# Editing a minibinder against a DUF4397 protein

Our target is a DUF4397 domain-containing protein from Chlorobiales: MTRLFLYQTIVFSLLGLSWAACGNGLEPDFRAESANARGRFRGTITFRNWPPPVPDSLQPDSLRELLFVVYRTPPSAALFLDPNNLADTIFLRRAFYRPTFQIDREIAAGTYQYVAVAQQFRGFVLDPNNWRPVGVFGGSPSNPTGAPMVIQPNQITTNVDIDVDFWRPLPFPR

Our starting design is a 69-residue minibinder: SRFVRDNRFLARLFMPQPSDIRREILESGDDSEEAREELRHNRAVYAELAAALAVLERMAAEERAARGE

Co-folded model of the target and the binder:
């Protein structure tokens, strides 16, 4: 059973029987923003110091979920999971305990001010307080926002490289 | 409200991941302590998301009714 099929089944069963319920696509809104003006980006996420694979109950700084995120503007900690600012995301669970992960994605042309890897290190997935950046494109402790990713129409932006160190989380940009 | 709308979207976004993780572990036949802990974590996350989504859907319906929609 595919992820998409299972997701659609759950959504229909949770929304009830109204004919006016979720009848349109569940695709992210960013597809509708730029049907004619898209580019591509490529890069490598390099991981260091993976948390040990221990039970969540035994380690408060556990690895529960891991995301690659592309935001239009630098988020605050409170709005880190703001879907209105989120232009793209990749679930990185399949990258767990690997040395690298390759990025190759299509996205609307534009400038994206914050490109990062975020770790859910505790608690519930929908609480922004349970997330922290662990790598930022062009980022460092002295520049937690990092560098903008500029996507030109019909072009490939390369070297979108992120160094992730689970021992050295970065502050949120705001 | 924006809070309800945004959290409904996030809940739906994350909901398939716990089921996908469970399927991958069961298909691999991995019976390690790490795999068993991942299955316990996956069940807990799925239950929390399902409960949160049910509450958020009720809140969304109440908001529509209050607006006359």
């Amino acid at each position: 059973m595919t992820r998409l099929f299972l997701y659609q089944t759950i959504v229909f069963s949770l929304l009830g029987l109204s004919w006016a319920a979720c009848g349109n696509g569940l695709e992210p809104d960013f597809r509708a923003e730029s049907a004619n003006a898209r580019g591509r980006f490529r890069g490598t996420i390099t991981f260091r110091n993976w948390p040990p694979p221990v039970p969540d109950s035994l380690q408060p700084d556990s690895l529960r979920e891991l995301l690659f995120v592309v935001y239009r503007t630098p988020p605050s900690a409170a709005l880190f999971l703001d879907p209105n600012n989120l232009a793209d995301t990749i679930f990185l669970r399949r990258a767990f305990y690997r040395p690298t992960f390759q990025i190759d994605r299509e996205i609307a042309a534009g400038t994206y001010q914050y490109v990062a890897v975020a770790q859910q290190f505790r608690g519930f997935v929908l609480d922004p307080n349970n997330w922290r950046p662990v790598g930022v494109f062009g980022g460092s402790p002295s520049n937690p926002t990092g560098a903008p990713m500029v996507i030109q129409p019909n072009q490939i932006t390369t070297n979108v490289d992120i160094d992730v160190d689970f021992w050295r989380p970065l502050p949120f940009p705001r | 409200s924006r809070f309800v709308r945004d959290n409904r979207f996030l809940a739906r976004l994350f909901m398939p991941q716990p089921s996908d993780i469970r399927r991958e572990i069961l298909e691999s036949g991995d019976d390690s302590e790490e795999a068993r802990e991942e299955l316990r974590h996956n069940r807990a996350v799925y239950a929390e998301l399902a409960a949160a989504l049910a509450v958020l859907e009720r809140m969304a319906a109440e908001e529509r009714a209050a607006r006359g929609e």

Let's walk across the site. The binder's first helix runs from the target's Leu81–Asn84 loop, past strand residue Phe91, to Arg93 and Arg94. Its second helix also reaches Arg93 and covers the target's hydrophobic Phe124–Leu126 loop.

Every structure and binding outcome here is computed, and none has been measured. Each trial makes one edit to the best design so far, which we'll call the parent sequence.

## Trial 1: F14L

We begin with binder Phe14, nestled among target Leu67, Phe91, Val125, Leu126 and Trp131. With leucine, predicted binding is reduced, and no reliable pose emerges. The smaller side chain probably underfills this hydrophobic patch, and phenylalanine stays.

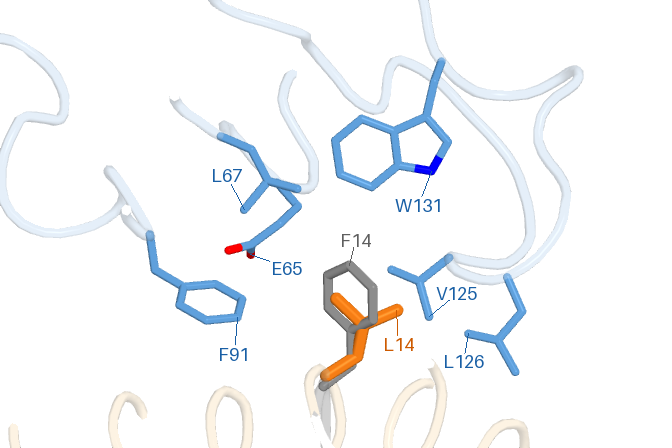
F14L overlaid on the parent pose, with the old side chain gray, the new one orange, and target residues including Phe91, Val125 and Leu126 blue. Here and below, any dashes link polar atoms that lie close in one sampled model; the text counts only contacts that most of the models share.

## Trial 2: M15K

Next door, binder Met15 has no steady contact with the target. Lysine scores below the parent sequence and leaves the binder's placement uncertain. The contacts don't explain this loss.

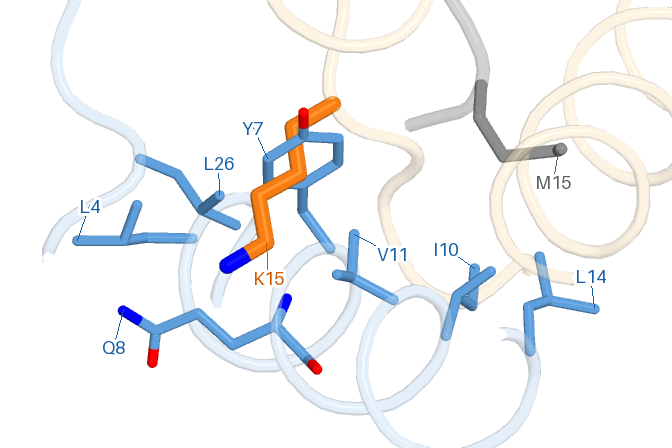
M15K overlaid on the parent pose, with target residues including Tyr7, Ile10 and Val11.

## Trial 3: E57Y

Now tyrosine replaces Glu57, a residue in the binder's second helix with no lasting target partner. The result is a predicted loss, without a dependable pose. Perhaps glutamate suits the helix itself better.

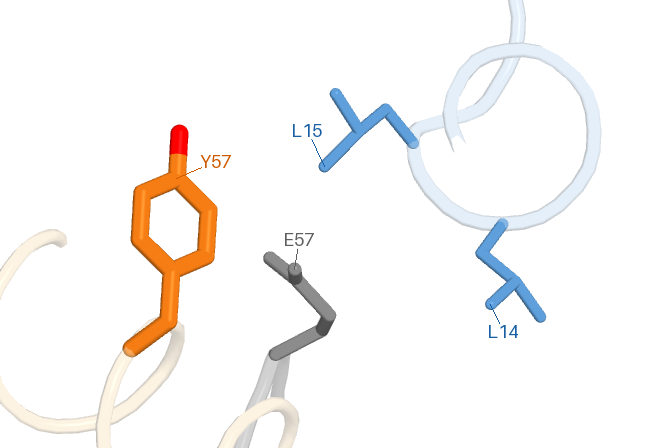
E57Y overlaid on the parent pose, with target Leu14 and Leu15.

## Trial 4: E38Q

Binder Glu38 forms a salt bridge with target Arg93. What if we keep its shape but remove its charge? Predicted binding is improved, and E38Q joins the parent sequence. The pose shifts, with Gln38 only grazing Arg93. A neutral, polar side chain may allow a fit worth more than the bridge.

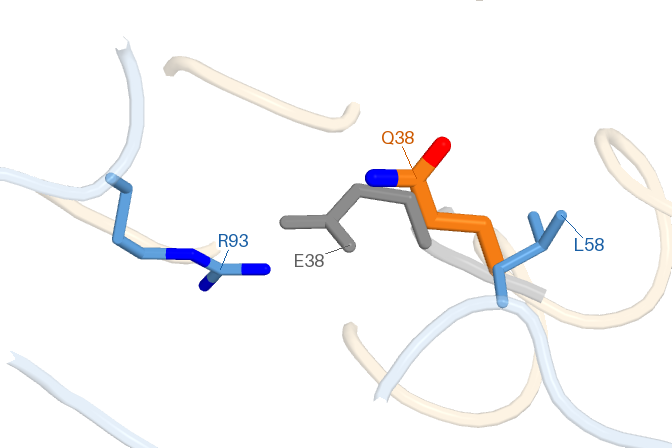
E38Q with target Leu58 and Arg93.

## Trial 5: E34T

A turn earlier in the second helix, binder Glu34 makes no consistent target contact. Threonine scores far below the parent sequence, and the binder cannot be placed reliably. Threonine branches close to the backbone, which may destabilize the helix.

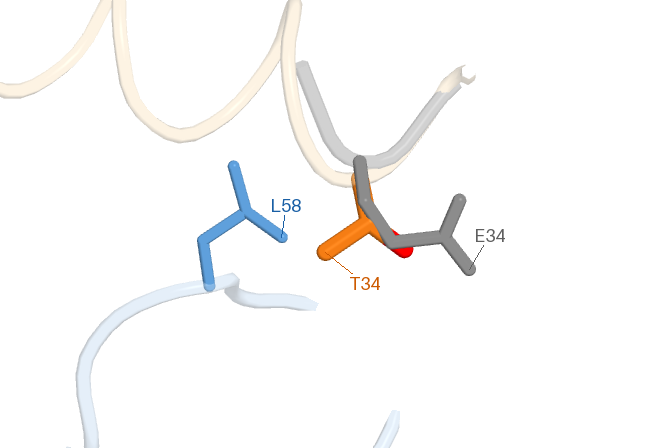
E34T overlaid on the parent pose, with target Leu58.

## Trial 6: Q38W

Back at binder Gln38, which brushes target Arg93, we try tryptophan. This edit is expected to reduce affinity. No convincing pose results, possibly because the bulky ring fits poorly where a slim polar group sat.

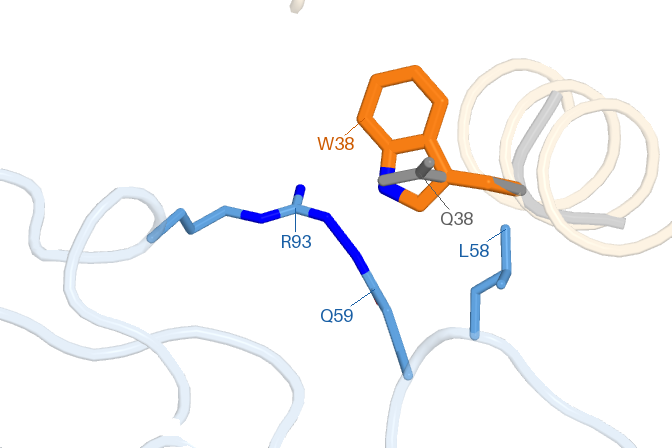
Q38W overlaid on the parent pose, with target Leu58, Gln59 and Arg93.

## Trial 7: E24Q

Here is another salt bridge, between binder Glu24 and target Arg94, and again glutamine removes the charge. The predicted loss is large, and the pose becomes uncertain. This charge pair seems to anchor the first helix. Notice that the same substitution has opposite effects opposite neighboring arginines.

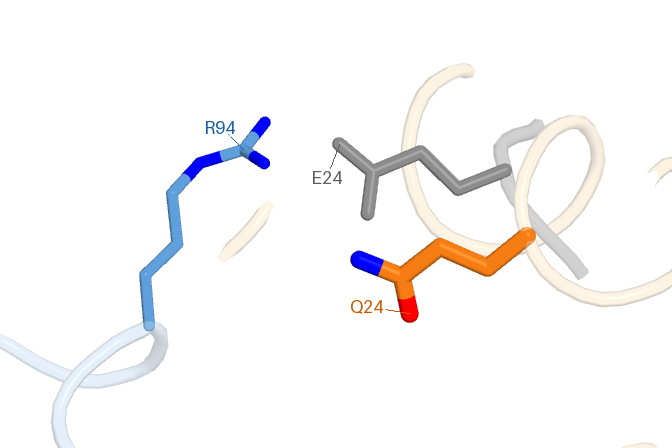
E24Q overlaid on the parent pose, with target Arg94.

## Trial 8: Q38L

This time leucine replaces binder Gln38, at the fringe of target Arg93. Predicted binding is sharply reduced, with no trustworthy pose. Glutamine has now outscored glutamate, tryptophan and leucine, suggesting a preference for polarity without charge.

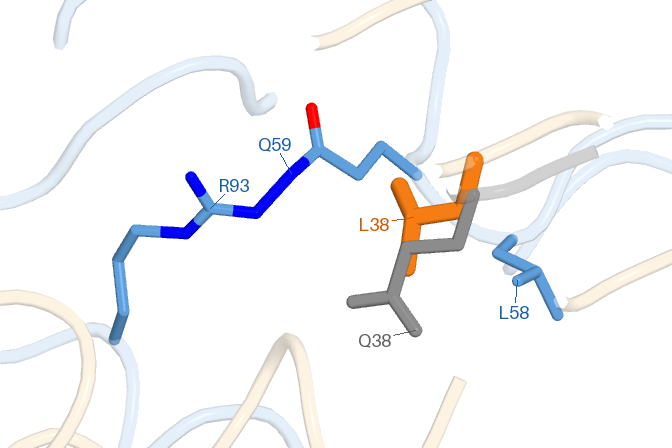
Q38L overlaid on the parent pose, with target Leu58, Gln59 and Arg93.

## Trial 9: D20P

Binder Asp20 sits in the first helix without a steady target partner. Proline brings a large predicted loss and no settled pose. Lacking a backbone hydrogen-bond donor, it may distort the stretch carrying the binder's Ile21 and Glu24.

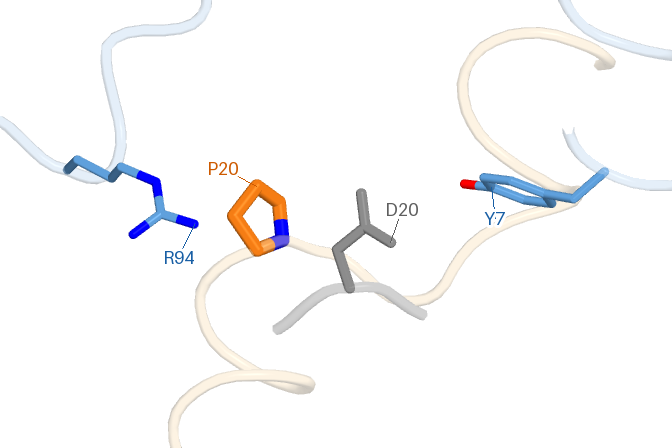
D20P overlaid on the parent pose, with target Tyr7 and Arg94.

## Trial 10: A35W

In the second helix, binder Ala35 also lacks a regular target contact. Tryptophan scores far below it, leaving the binding mode unresolved. Its bulk may disturb the binder's own packing or its approach to the target.

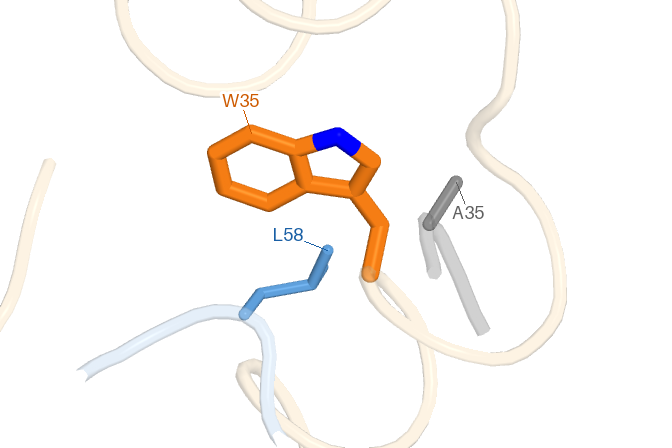
A35W overlaid on the parent pose, with target Leu58.

## Trial 11: P18F

Phenylalanine now replaces binder Pro18, which has no stable target contact from its place in the first helix. The predicted gain is large, so we carry P18F forward alongside E38Q.

In a shifted pose, Phe18 rests against target Glu65, and binder His41 gains a hydrogen bond to that same residue. Meanwhile, binder Leu13 leaves target Phe91, and binder Phe14 leaves target Trp131. Added packing and a more regular helix may both contribute, but this edit cannot separate them.

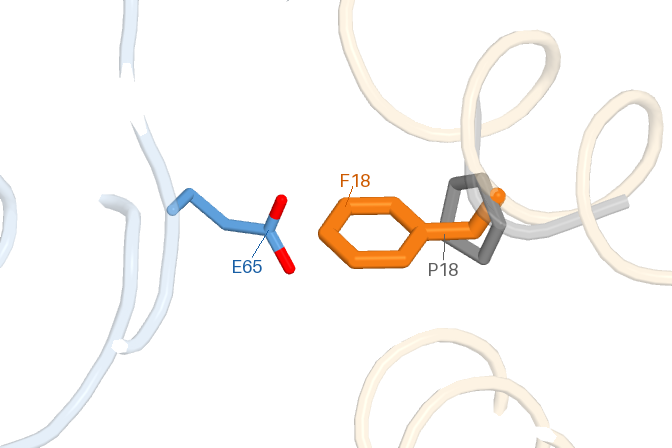
P18F with target Glu65, the previous binder overlaid on the new pose.

## Trial 12: A51S

Binder Ala51, in the second helix, has no persistent target contact. With serine, predicted binding is essentially unchanged, so the parent sequence stands. Serine finds no partner either. A shift brings binder Glu37 against target Pro55, apparently with little net benefit.

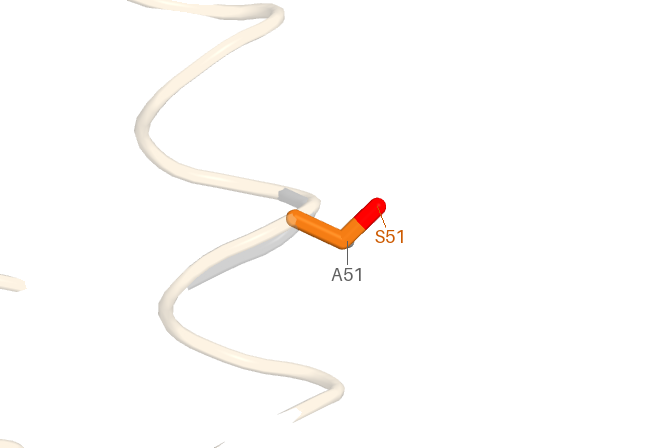
A51S, the previous binder overlaid on the new pose, with no target residue close enough to draw.

## Trial 13: L49Y

Binder Leu49 lies against target Phe124, Val125 and Leu126. Tyrosine here is expected to reduce affinity greatly, and it yields no reliable pose. This hydrophobic loop probably accommodates leucine more easily than a longer ring with a polar tip.

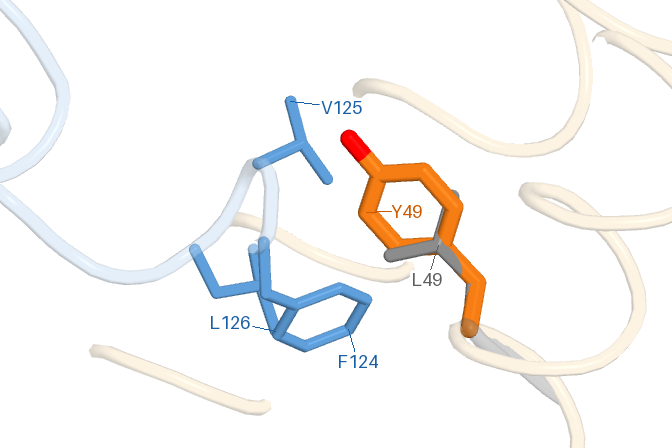
L49Y overlaid on the parent pose, with target Phe124, Val125 and Leu126.

## Trial 14: H41N

Binder His41 hydrogen-bonds to target Glu65 and Arg93. Asparagine scores about level with it, and we keep histidine. The shorter Asn41 only skims both partners, so those hydrogen bonds may contribute less than you would think.

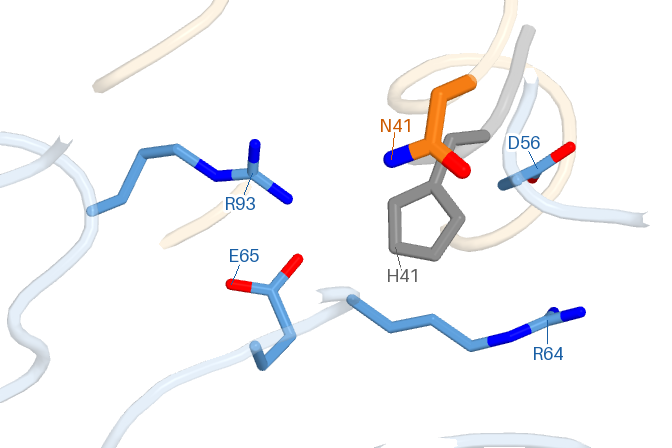
H41N with target Asp56, Arg64, Glu65 and Arg93.

## Trial 15: P16R

Binder Pro16, in the first helix, makes no steady target contact. Arginine is expected to enhance affinity, and P16R enters the parent sequence. The pose shifts, yet Arg16 has no regular partner either. The benefit may be indirect, through relieving the helix of a proline.

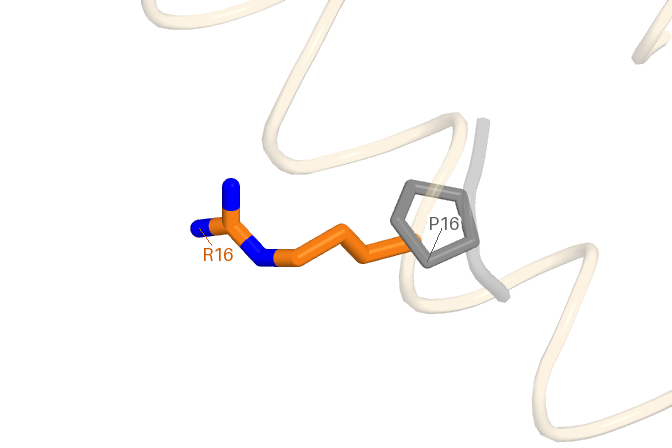
P16R, with no target residue close enough to draw.

## Trial 16: R2Y

Near the binder's amino terminus, Arg2 has no lasting contact with the target. Tyrosine scores below the parent sequence. The pose moves, but Tyr2 gains no steady partner, so the contacts leave the loss unexplained.

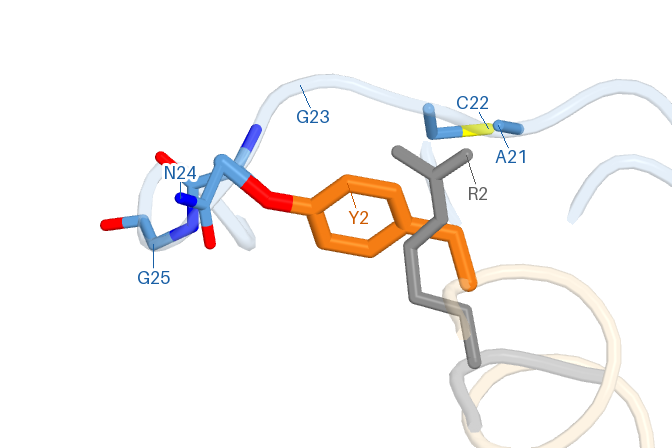
R2Y with target Ala21 through Gly25.

## Trial 17: E48A

Binder Glu48 leans on target Phe124. Trimming it to alanine gives a predicted loss. Ala48 still touches Phe124 in a shifted pose, but the longer glutamate may cover the ring better or supply a useful charge.

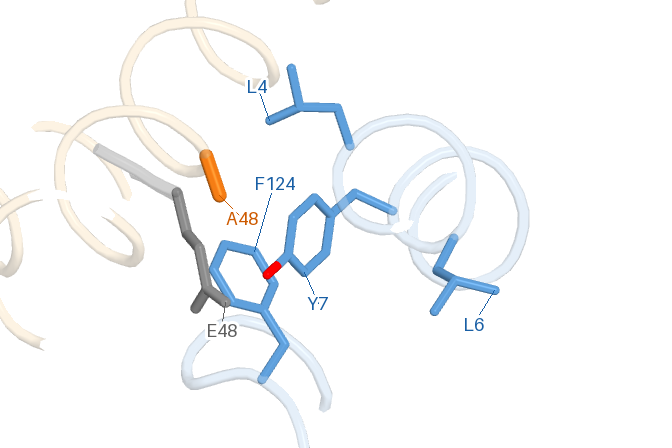
E48A with target Leu4, Leu6, Tyr7 and Phe124.

## Trial 18: F14L

We revisit leucine at binder Phe14, which now contacts target Phe91, Val125 and Leu126. Predicted binding is greatly reduced. Leu14 keeps Phe91 and Val125 but loses Leu126. As the pose shifts, binder Leu10 loses target Pro83, while binder His41 gains packing against target Arg93. Both tests suggest that this patch needs the reach of the aromatic ring.

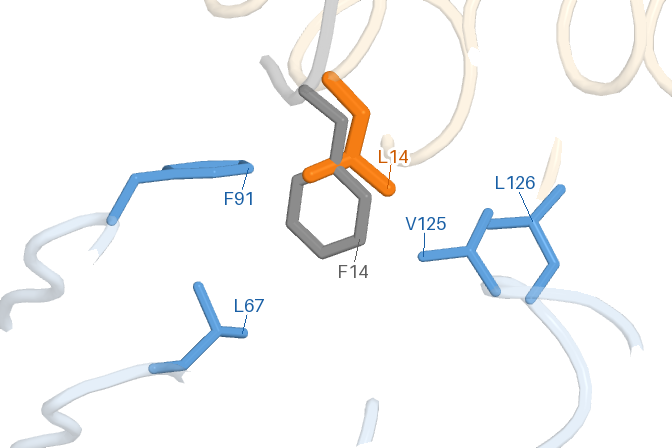
F14L with target Leu67, Phe91, Val125 and Leu126.

## What this target wants

The best design carries E38Q, P18F and P16R, scores far above the start, and has a confidently predicted interface.

Here is its sequence: SRFVRDNRFLARLFMRQFSDIRREILESGDDSEEAREQLRHNRAVYAELAAALAVLERMAAEERAARGE

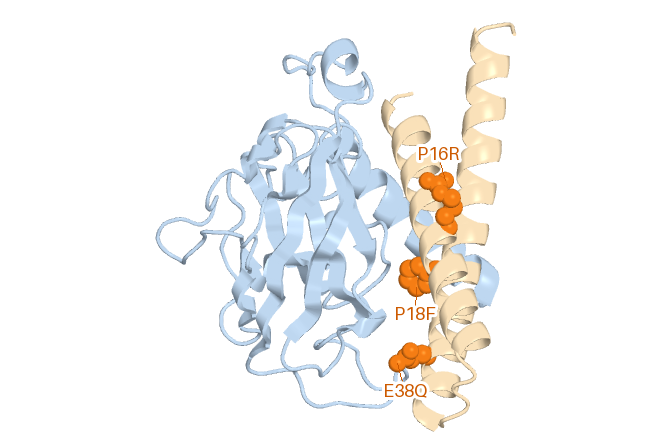
The final complex, with the target pale blue, the binder pale orange, and side chains changed from the start as orange spheres.

So what do the predictions favor? At the center, they favor well-fitted hydrophobic side chains: an aromatic binder Phe14 against target Phe91, Val125 and Leu126, and an aliphatic binder Leu49 against the Phe124–Leu126 loop. Binder Phe18 adds a ring against target Glu65 and Phe91, while the long Glu48 side chain lies on target Phe124.

Around that center, they favor a negative charge at binder position 24 for target Arg94, and neutral, polar glutamine at 38 for target Arg93. Binder His41 hydrogen-bonds to target Asp56, Glu65 and Arg93, although asparagine scores similarly when tried.

Other contacts remain untested. Binder Asp6, Phe9 and Leu10 meet the target's Pro83 loop, and binder Gln17 hydrogen-bonds to the target backbone at Thr89 and Phe91. Binder Ile21 and Ala52 touch target Arg93 and Phe124, respectively.

Finally, the predictions argue against shrinking binder position 14 or 48, neutralizing 24, placing tyrosine at 49, or making 38 hydrophobic. They also favor keeping proline out of the middle of the first helix. And treat positions such as 34 and 35 with care, because a residue needs no steady target contact for its replacement to bring a large predicted loss.